The surface that the binder covered on this Enterococcus aminopeptidase was mostly helical, a patch of leucines, isoleucines and aromatic rings with charged residues around its rim.

The target sequence: MGWMDQLKENFSFSELTGLYQAYQKGNLDIKGLLNNDFLKKYTDFADLDAFMAKLGIKDENQIMDFLKDRGNRQKADQVVNAHTQFDSVIAMLKKALNQ

The starting binder, 64 residues long: VLLFLILLLMVAYRAFEEAERRARRGGGNEEIRRRIRILRRIIRFLEREIREEVRRRFRRRERN

The predicted pose of the binder on its target:
């Protein structure tokens, strides 16, 4: 079993609940996470609009409907793998959180 | 901010769907049901935060 597959699964429930609790208590400041400086350093896109365009999200009101579809979420991992230094969405999130 | 919230919600939806699949196949034990309830709460929170951040971005564009 690959440790990369394990890493993807381990971020799911326990890390989500930890982040959720930390954010609600005011212990997590997310304003600087995955900002334009991060994108320029680790990816080939300059901002969020470029990332969304590669996914096919044409406006911000479509974000929720896009995210509810499994195929679209798999597409996001492919976009991250092709356009960033990371293998997946989860790897990119963990890098941002450990900066 | 918005990209982080988008990606985190994506992971939360994935976890929720996996928990629902396990509940259907395994007959839904209490621990799986508890995880589903917590994941629903996290998802609703992230959806609210994304909507608010989208509104902030729209208002900033309108000022200029």
């Amino acid at each position: 079993m690959g440790w990369m597959d394990q890493l993807k699964e381990n971020f799911s429930f326990s890390e989500l609940t930890g982040l959720y609790q930390a954010y609600q208590k005011g212990n997590l400041d997310i304003k600087g996470l995955l900002n334009n400086d991060f994108l320029k350093k680790y990816t080939d896109f300059a901002d969020l609009d470029a990332f969304m365009a590669k996914l096919g999200i044409k406006d911000e009101n479509q974000i929720m409907d896009f995210l509810k579809d499994r195929g679209n979420r798999q597409k996001a991992d492919q976009v991250v793998n092709a356009h960033t230094q990371f293998d997946s969405v989860i790897a990119m999130l963990k890098k941002a959180l450990n900066q | 901010v918005l990209l982080f919230l988008i990606l985190l919600l994506m992971v939360a939806y994935r976890a929720f769907e996996e928990a629902e699949r396990r509940a259907r196949r395994g007959g839904g034990n209490e621990e799986i049901r508890r995880r589903i309830r917590i994941l629903r709460r996290i998802i609703r929170f992230l959806e609210r935060e994304i909507r608010e951040e989208v509104r902030r971005r729209f208002r900033r564009r309108e000022r200029n």

The binder's first helix lay along the hydrophobic patch, while its second reached target F13, Y20, Y23, M64 and E60. Everything said here about structure and binding came from computational prediction, not measurement. Each mutant was built on, and compared with, the best design so far, which we will call the reference.

## Mutant 1

The predicted effect of I6L, Y13A, E17P and E49Y was much weaker binding. No reliable pose emerged, so we can only infer why. Alanine removed a ring that had rested on target L67, K68 and R73. Proline, a helix breaker, replaced a glutamate paired with target R70 and R73.

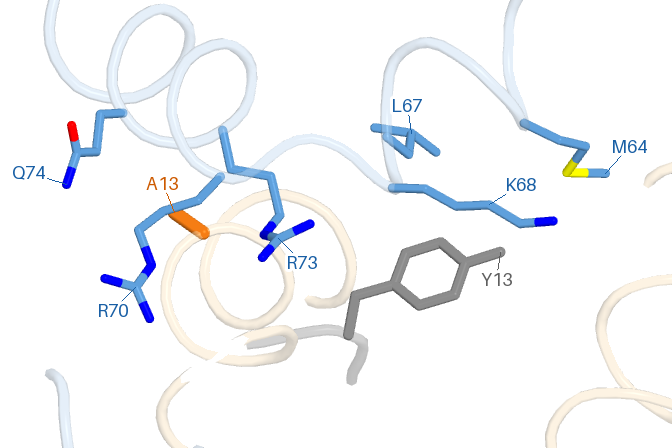
Y13A, laid onto the earlier design's pose near target L67, K68 and R73, with the old side chain gray, the new one orange and the target blue. The close-ups each come from a single predicted structure, whose polar contacts are dashed; some don't hold up in repeat predictions, and the text doesn't count them.

## Mutant 2

For F4Y, R21K, R35L and I42V, predicted affinity fell sharply, and the model could not place the binder with confidence. Binder F4 had sat among target I30, L33, L93 and L97, where a hydroxyl might be costly to bury, but any of the substitutions could have contributed.

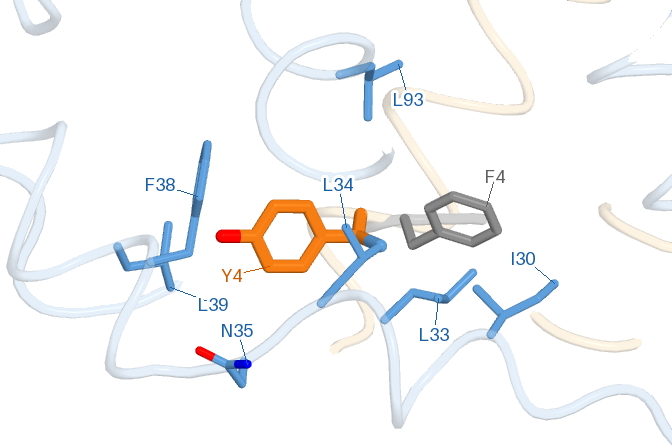
F4Y beside target I30, L33, L34 and L93.

## Mutant 3

With L2M and F4K in place, the binder was predicted to underperform the reference. Methionine kept the contact with target L48. Lysine hydrogen-bonded to the target backbone at I30, K31 and L33 but lost L93 and L97. Those bonds probably did not repay putting a charge in a greasy site.

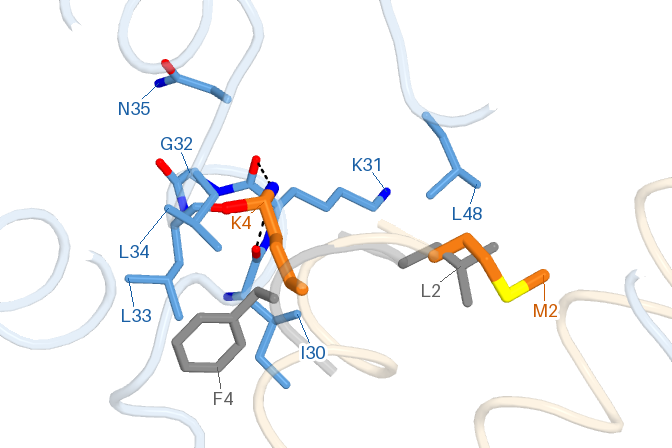
F4K and L2M with target I30, K31, L33, L34 and L48.

## Mutant 4

Next came R21I and R35K, and the computed verdict was neutral. Isoleucine removed a positive charge near target R70, to no evident benefit, and lysine lay against target F13 as arginine had.

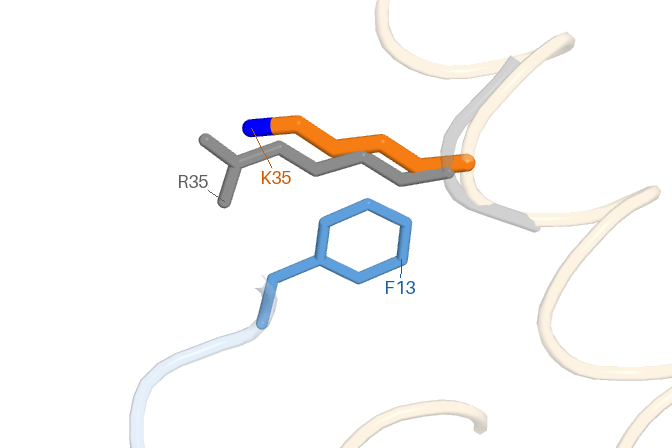
R35K beside target F13.

## Mutant 5

We tried L3F, F4L, L8Y and R35K, and modelled binding held steady. Binder F3 added target M92, and Y8 added L19 and hydrogen bonds to the backbone of L16 and Y20. Binder L4 traded target L93 and L97 for L34, so gains and losses may have cancelled.

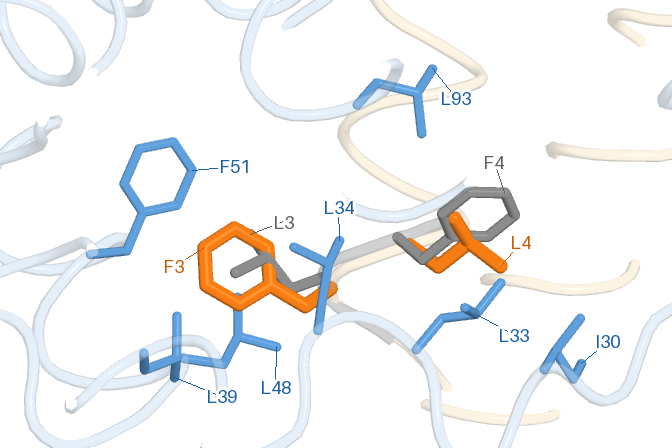
F4L and L3F among target I30, L33, L34, L39, L48 and F51.

## Mutant 6

E49D and R57V left predicted binding neither stronger nor weaker. The shorter acid still hydrogen-bonded to target Y23. Valine gave up the salt bridges to target D49 and E60, suggesting that these were worth little.

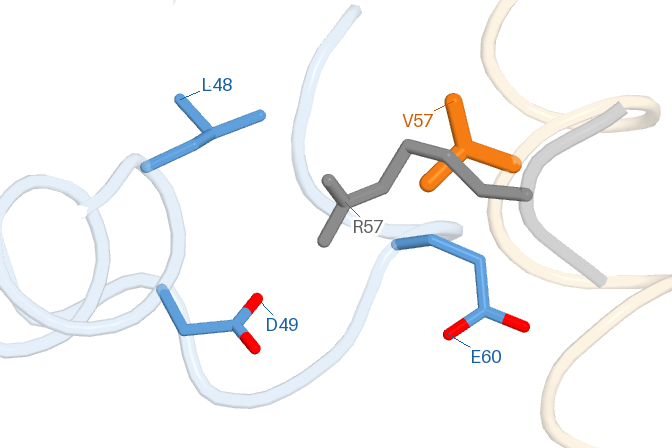
R57V near target L48, D49 and E60.

## Mutant 7

For L9R, R21K, E47Q and R51K, predicted affinity stayed about the same. Binder R9 kept target L67 but lost M64, which Q47 still touched, and neither lysine made a lasting contact. Nearby binder residues lost target L67 and gained F66, perhaps an even exchange.

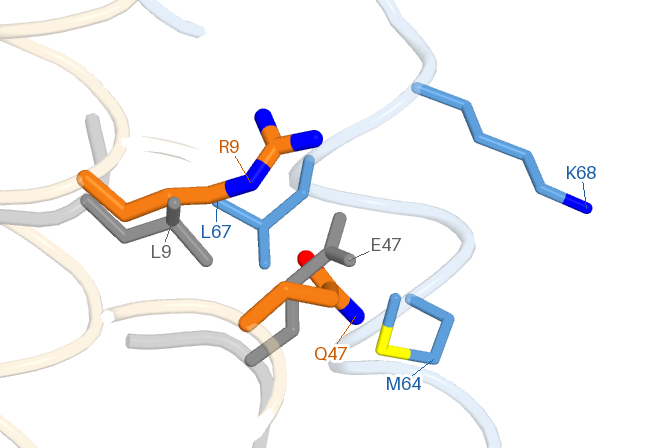
L9R and E47Q near target M64, L67 and K68.

## Mutant 8

Carrying F4V and I38F, the binder was predicted to bind less well than the reference. Valine lost target L93 and L97, while binder F38 spread from target F13 onto T17 and Y20. Leucine at position 4 had lost the same contacts in a neutral mutant, so valine's smaller, branched shape or crowding at 38 may have mattered.

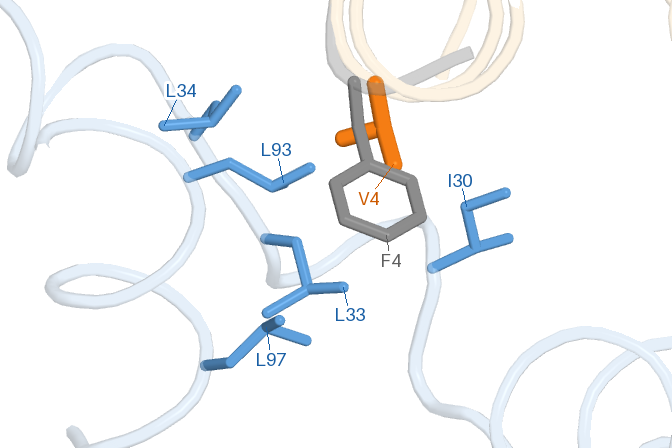
F4V with target I30, L33, L34, L93 and L97.

## Mutant 9

For L7T and R41S, the prediction came back neutral. Threonine kept target V89 and L93 and added L34, so position 7 seemed not to need leucine's bulk. Serine lost only a glancing touch on target Y20.

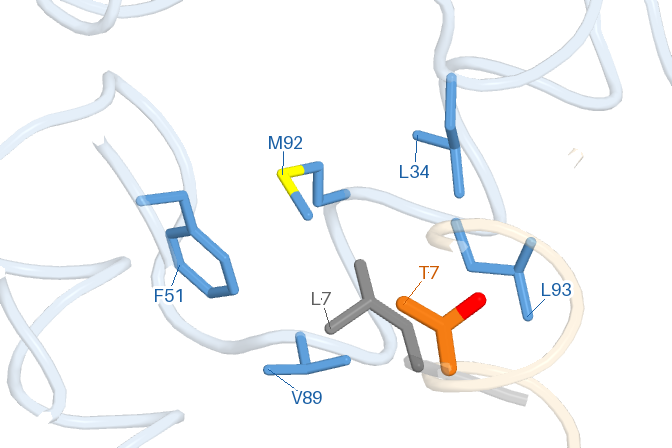
L7T among target L34, V89 and L93.

## Mutant 10

We tried I42M and R57N, and binding barely moved in the model. Methionine covered target L16, T17 and Y20 just as isoleucine had. Asparagine only grazed target E60, so the salt bridges again looked dispensable.

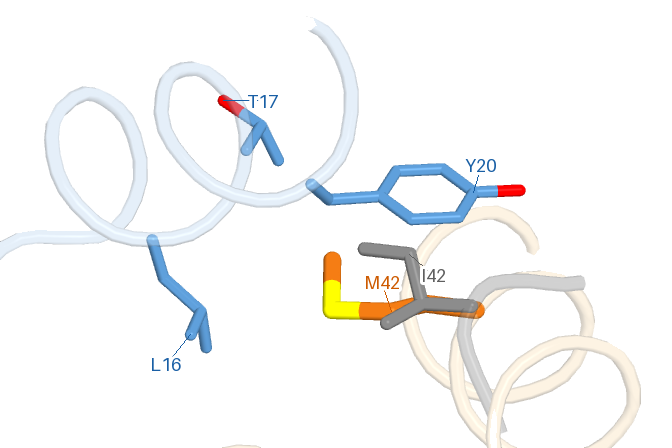
I42M against target L16, T17 and Y20.

## Mutant 11

E49L and R57K had little expected effect on binding. Leucine stayed against target Y23 without the hydrogen bond, and lysine merely brushed target L48 and D49. Neither of the original polar interactions seemed essential.

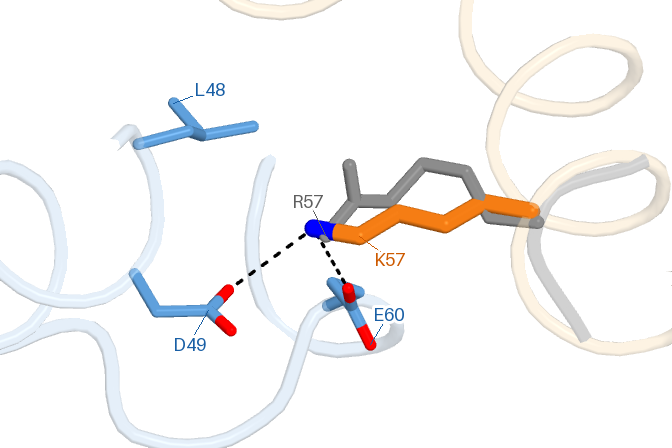
R57K near target L48, D49 and E60.

## Mutant 12

With L7A and R14H, predicted affinity went up, and this mutant became the reference. Alanine kept target L93 but released V89. Histidine grazed target N10, where arginine had grazed R73, D77 and I90. A smaller residue may have let the helix settle, or losing a charge near R73 may have helped, but the contacts did not decide it.

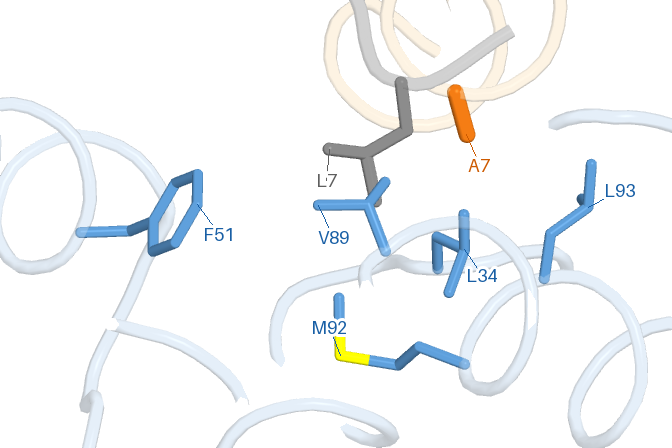
L7A near target V89 and L93.

## Mutant 13

With I6M and L8F added, the binder was expected to outbind the reference, and both were carried forward. Flexible methionine kept target I63 and L67 and reached M52. Phenylalanine kept target L16 and L19 and reached Y20. Either could have filled the hydrophobic surface better.

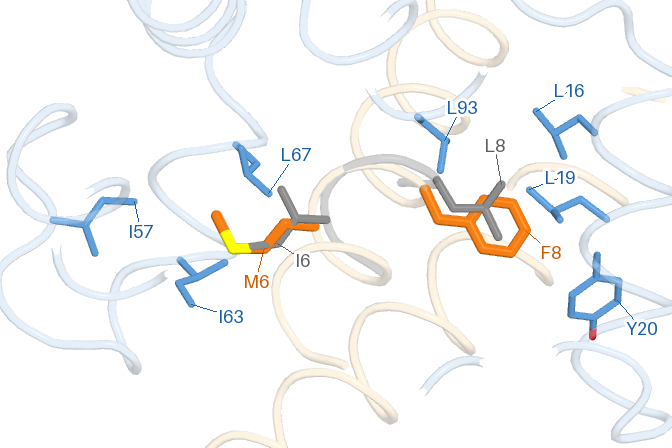
I6M and L8F with target L16, L19, Y20, I63 and L67.

## Mutant 14

For V1S, V11A, E18Q and F58A, the computed verdict was a gain, giving a new reference. Valine had leaned on target I30 and K31, whereas binder S1 hydrogen-bonded to the backbone of target I30, L33 and L34, plausibly anchoring the binder's tip. Binder A11 kept target F11 and I90 but lost L16. Positions 18 and 58 had no stable contact before or after.

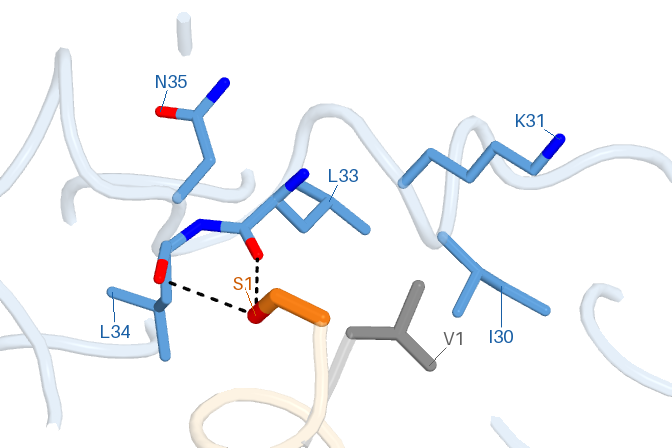
V1S beside target I30, K31, L33 and L34.

## Mutant 15

We tried E17Q and R35L, and modelled binding dropped. Glutamine exchanged the salt bridge with target R73 for hydrogen bonds to that residue and the K68 backbone. Leucine kept target F13 and added W3. The lost charge pair was a plausible cause, though it was not tested alone.

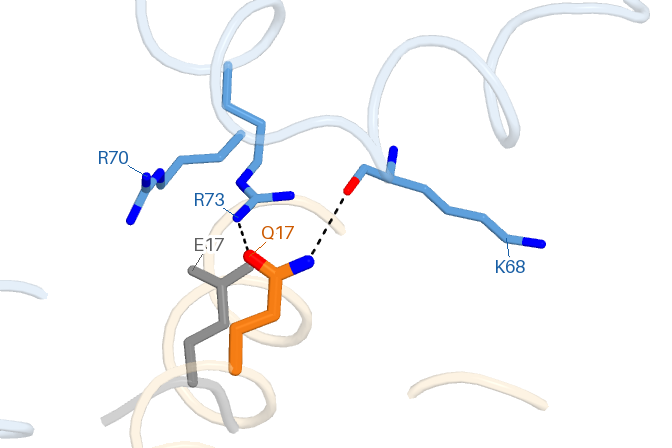
E17Q near target K68, R70 and R73.

## Mutant 16

R35E and R57Y left computed binding about where it was. Glutamate still lay on target F13 despite the reversed charge. Tyrosine replaced the salt bridge to target E60 with packing on L48, M52 and E60 and a hydrogen bond to D49, without apparent reward.

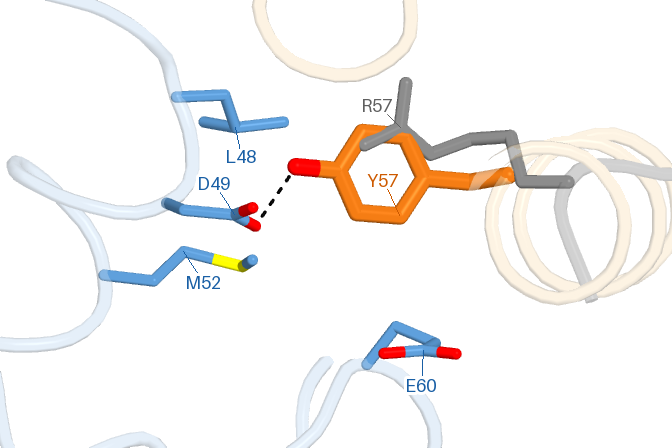
R57Y with target L48, D49, M52 and E60.

## Mutant 17

For S1W, F8V, E17Y and I38Y, predicted affinity went down steeply. Tryptophan rested on target Y23, I30 and K31 but lost serine's backbone bonds. Valine left target L16, L19, Y20 and Y23 for L93. Binder Y17 touched target R73 without a salt bridge, and Y38 spread onto target T17 and Y20. The losses probably compounded.

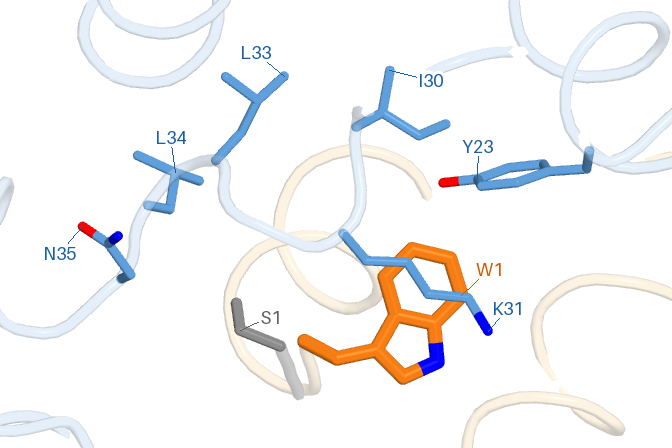
S1W with target Y23, I30, K31, L33 and L34.

## What this target wanted

The best design was mutant 14, with a confidently modelled interface and far stronger predicted binding than the start. It carried V1S, I6M, L7A, L8F, V11A, R14H, E18Q and F58A.

Its sequence: SLLFLMAFLMAAYHAFEQAERRARRGGGNEEIRRRIRILRRIIRFLEREIREEVRRRARRRERN

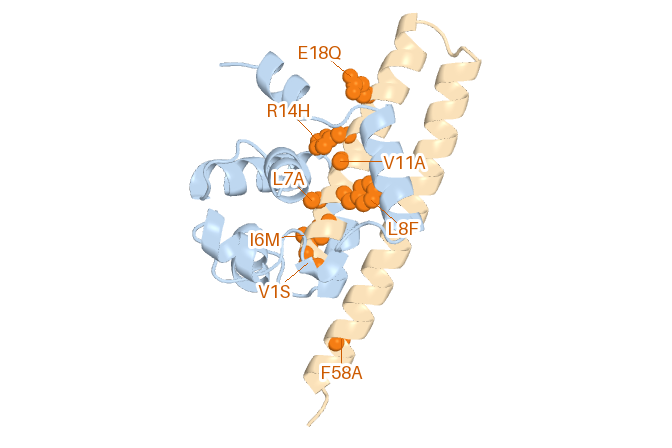
The final complex, with the target pale blue, the binder pale orange and side chains that differ from the start as orange spheres.

Substitutions always came in groups, so advice on single positions remains inference. The predictions favored a hydrophobic first helix, with binder L3 against target L34, L39, L48 and F51, F4 against I30, L33 and L93, M6 against I63 and L67, and F8 against L16, L19 and Y20. They favored small residues at binder positions 7 and 11, a serine at 1 to bond with the target's loop, and an acid at 17 facing target R73.

On the second helix, binder I38, I42 and F45 covered target F13, T17, Y20 and Y23, while positions 49 and 57 tolerated varied chemistry. The predictions argued for avoiding lysine, valine or tyrosine at binder position 4, valine at 8, a neutral residue at 17, leucine at 35 and an aromatic ring at 38, each of which appeared only in mutants expected to bind more weakly.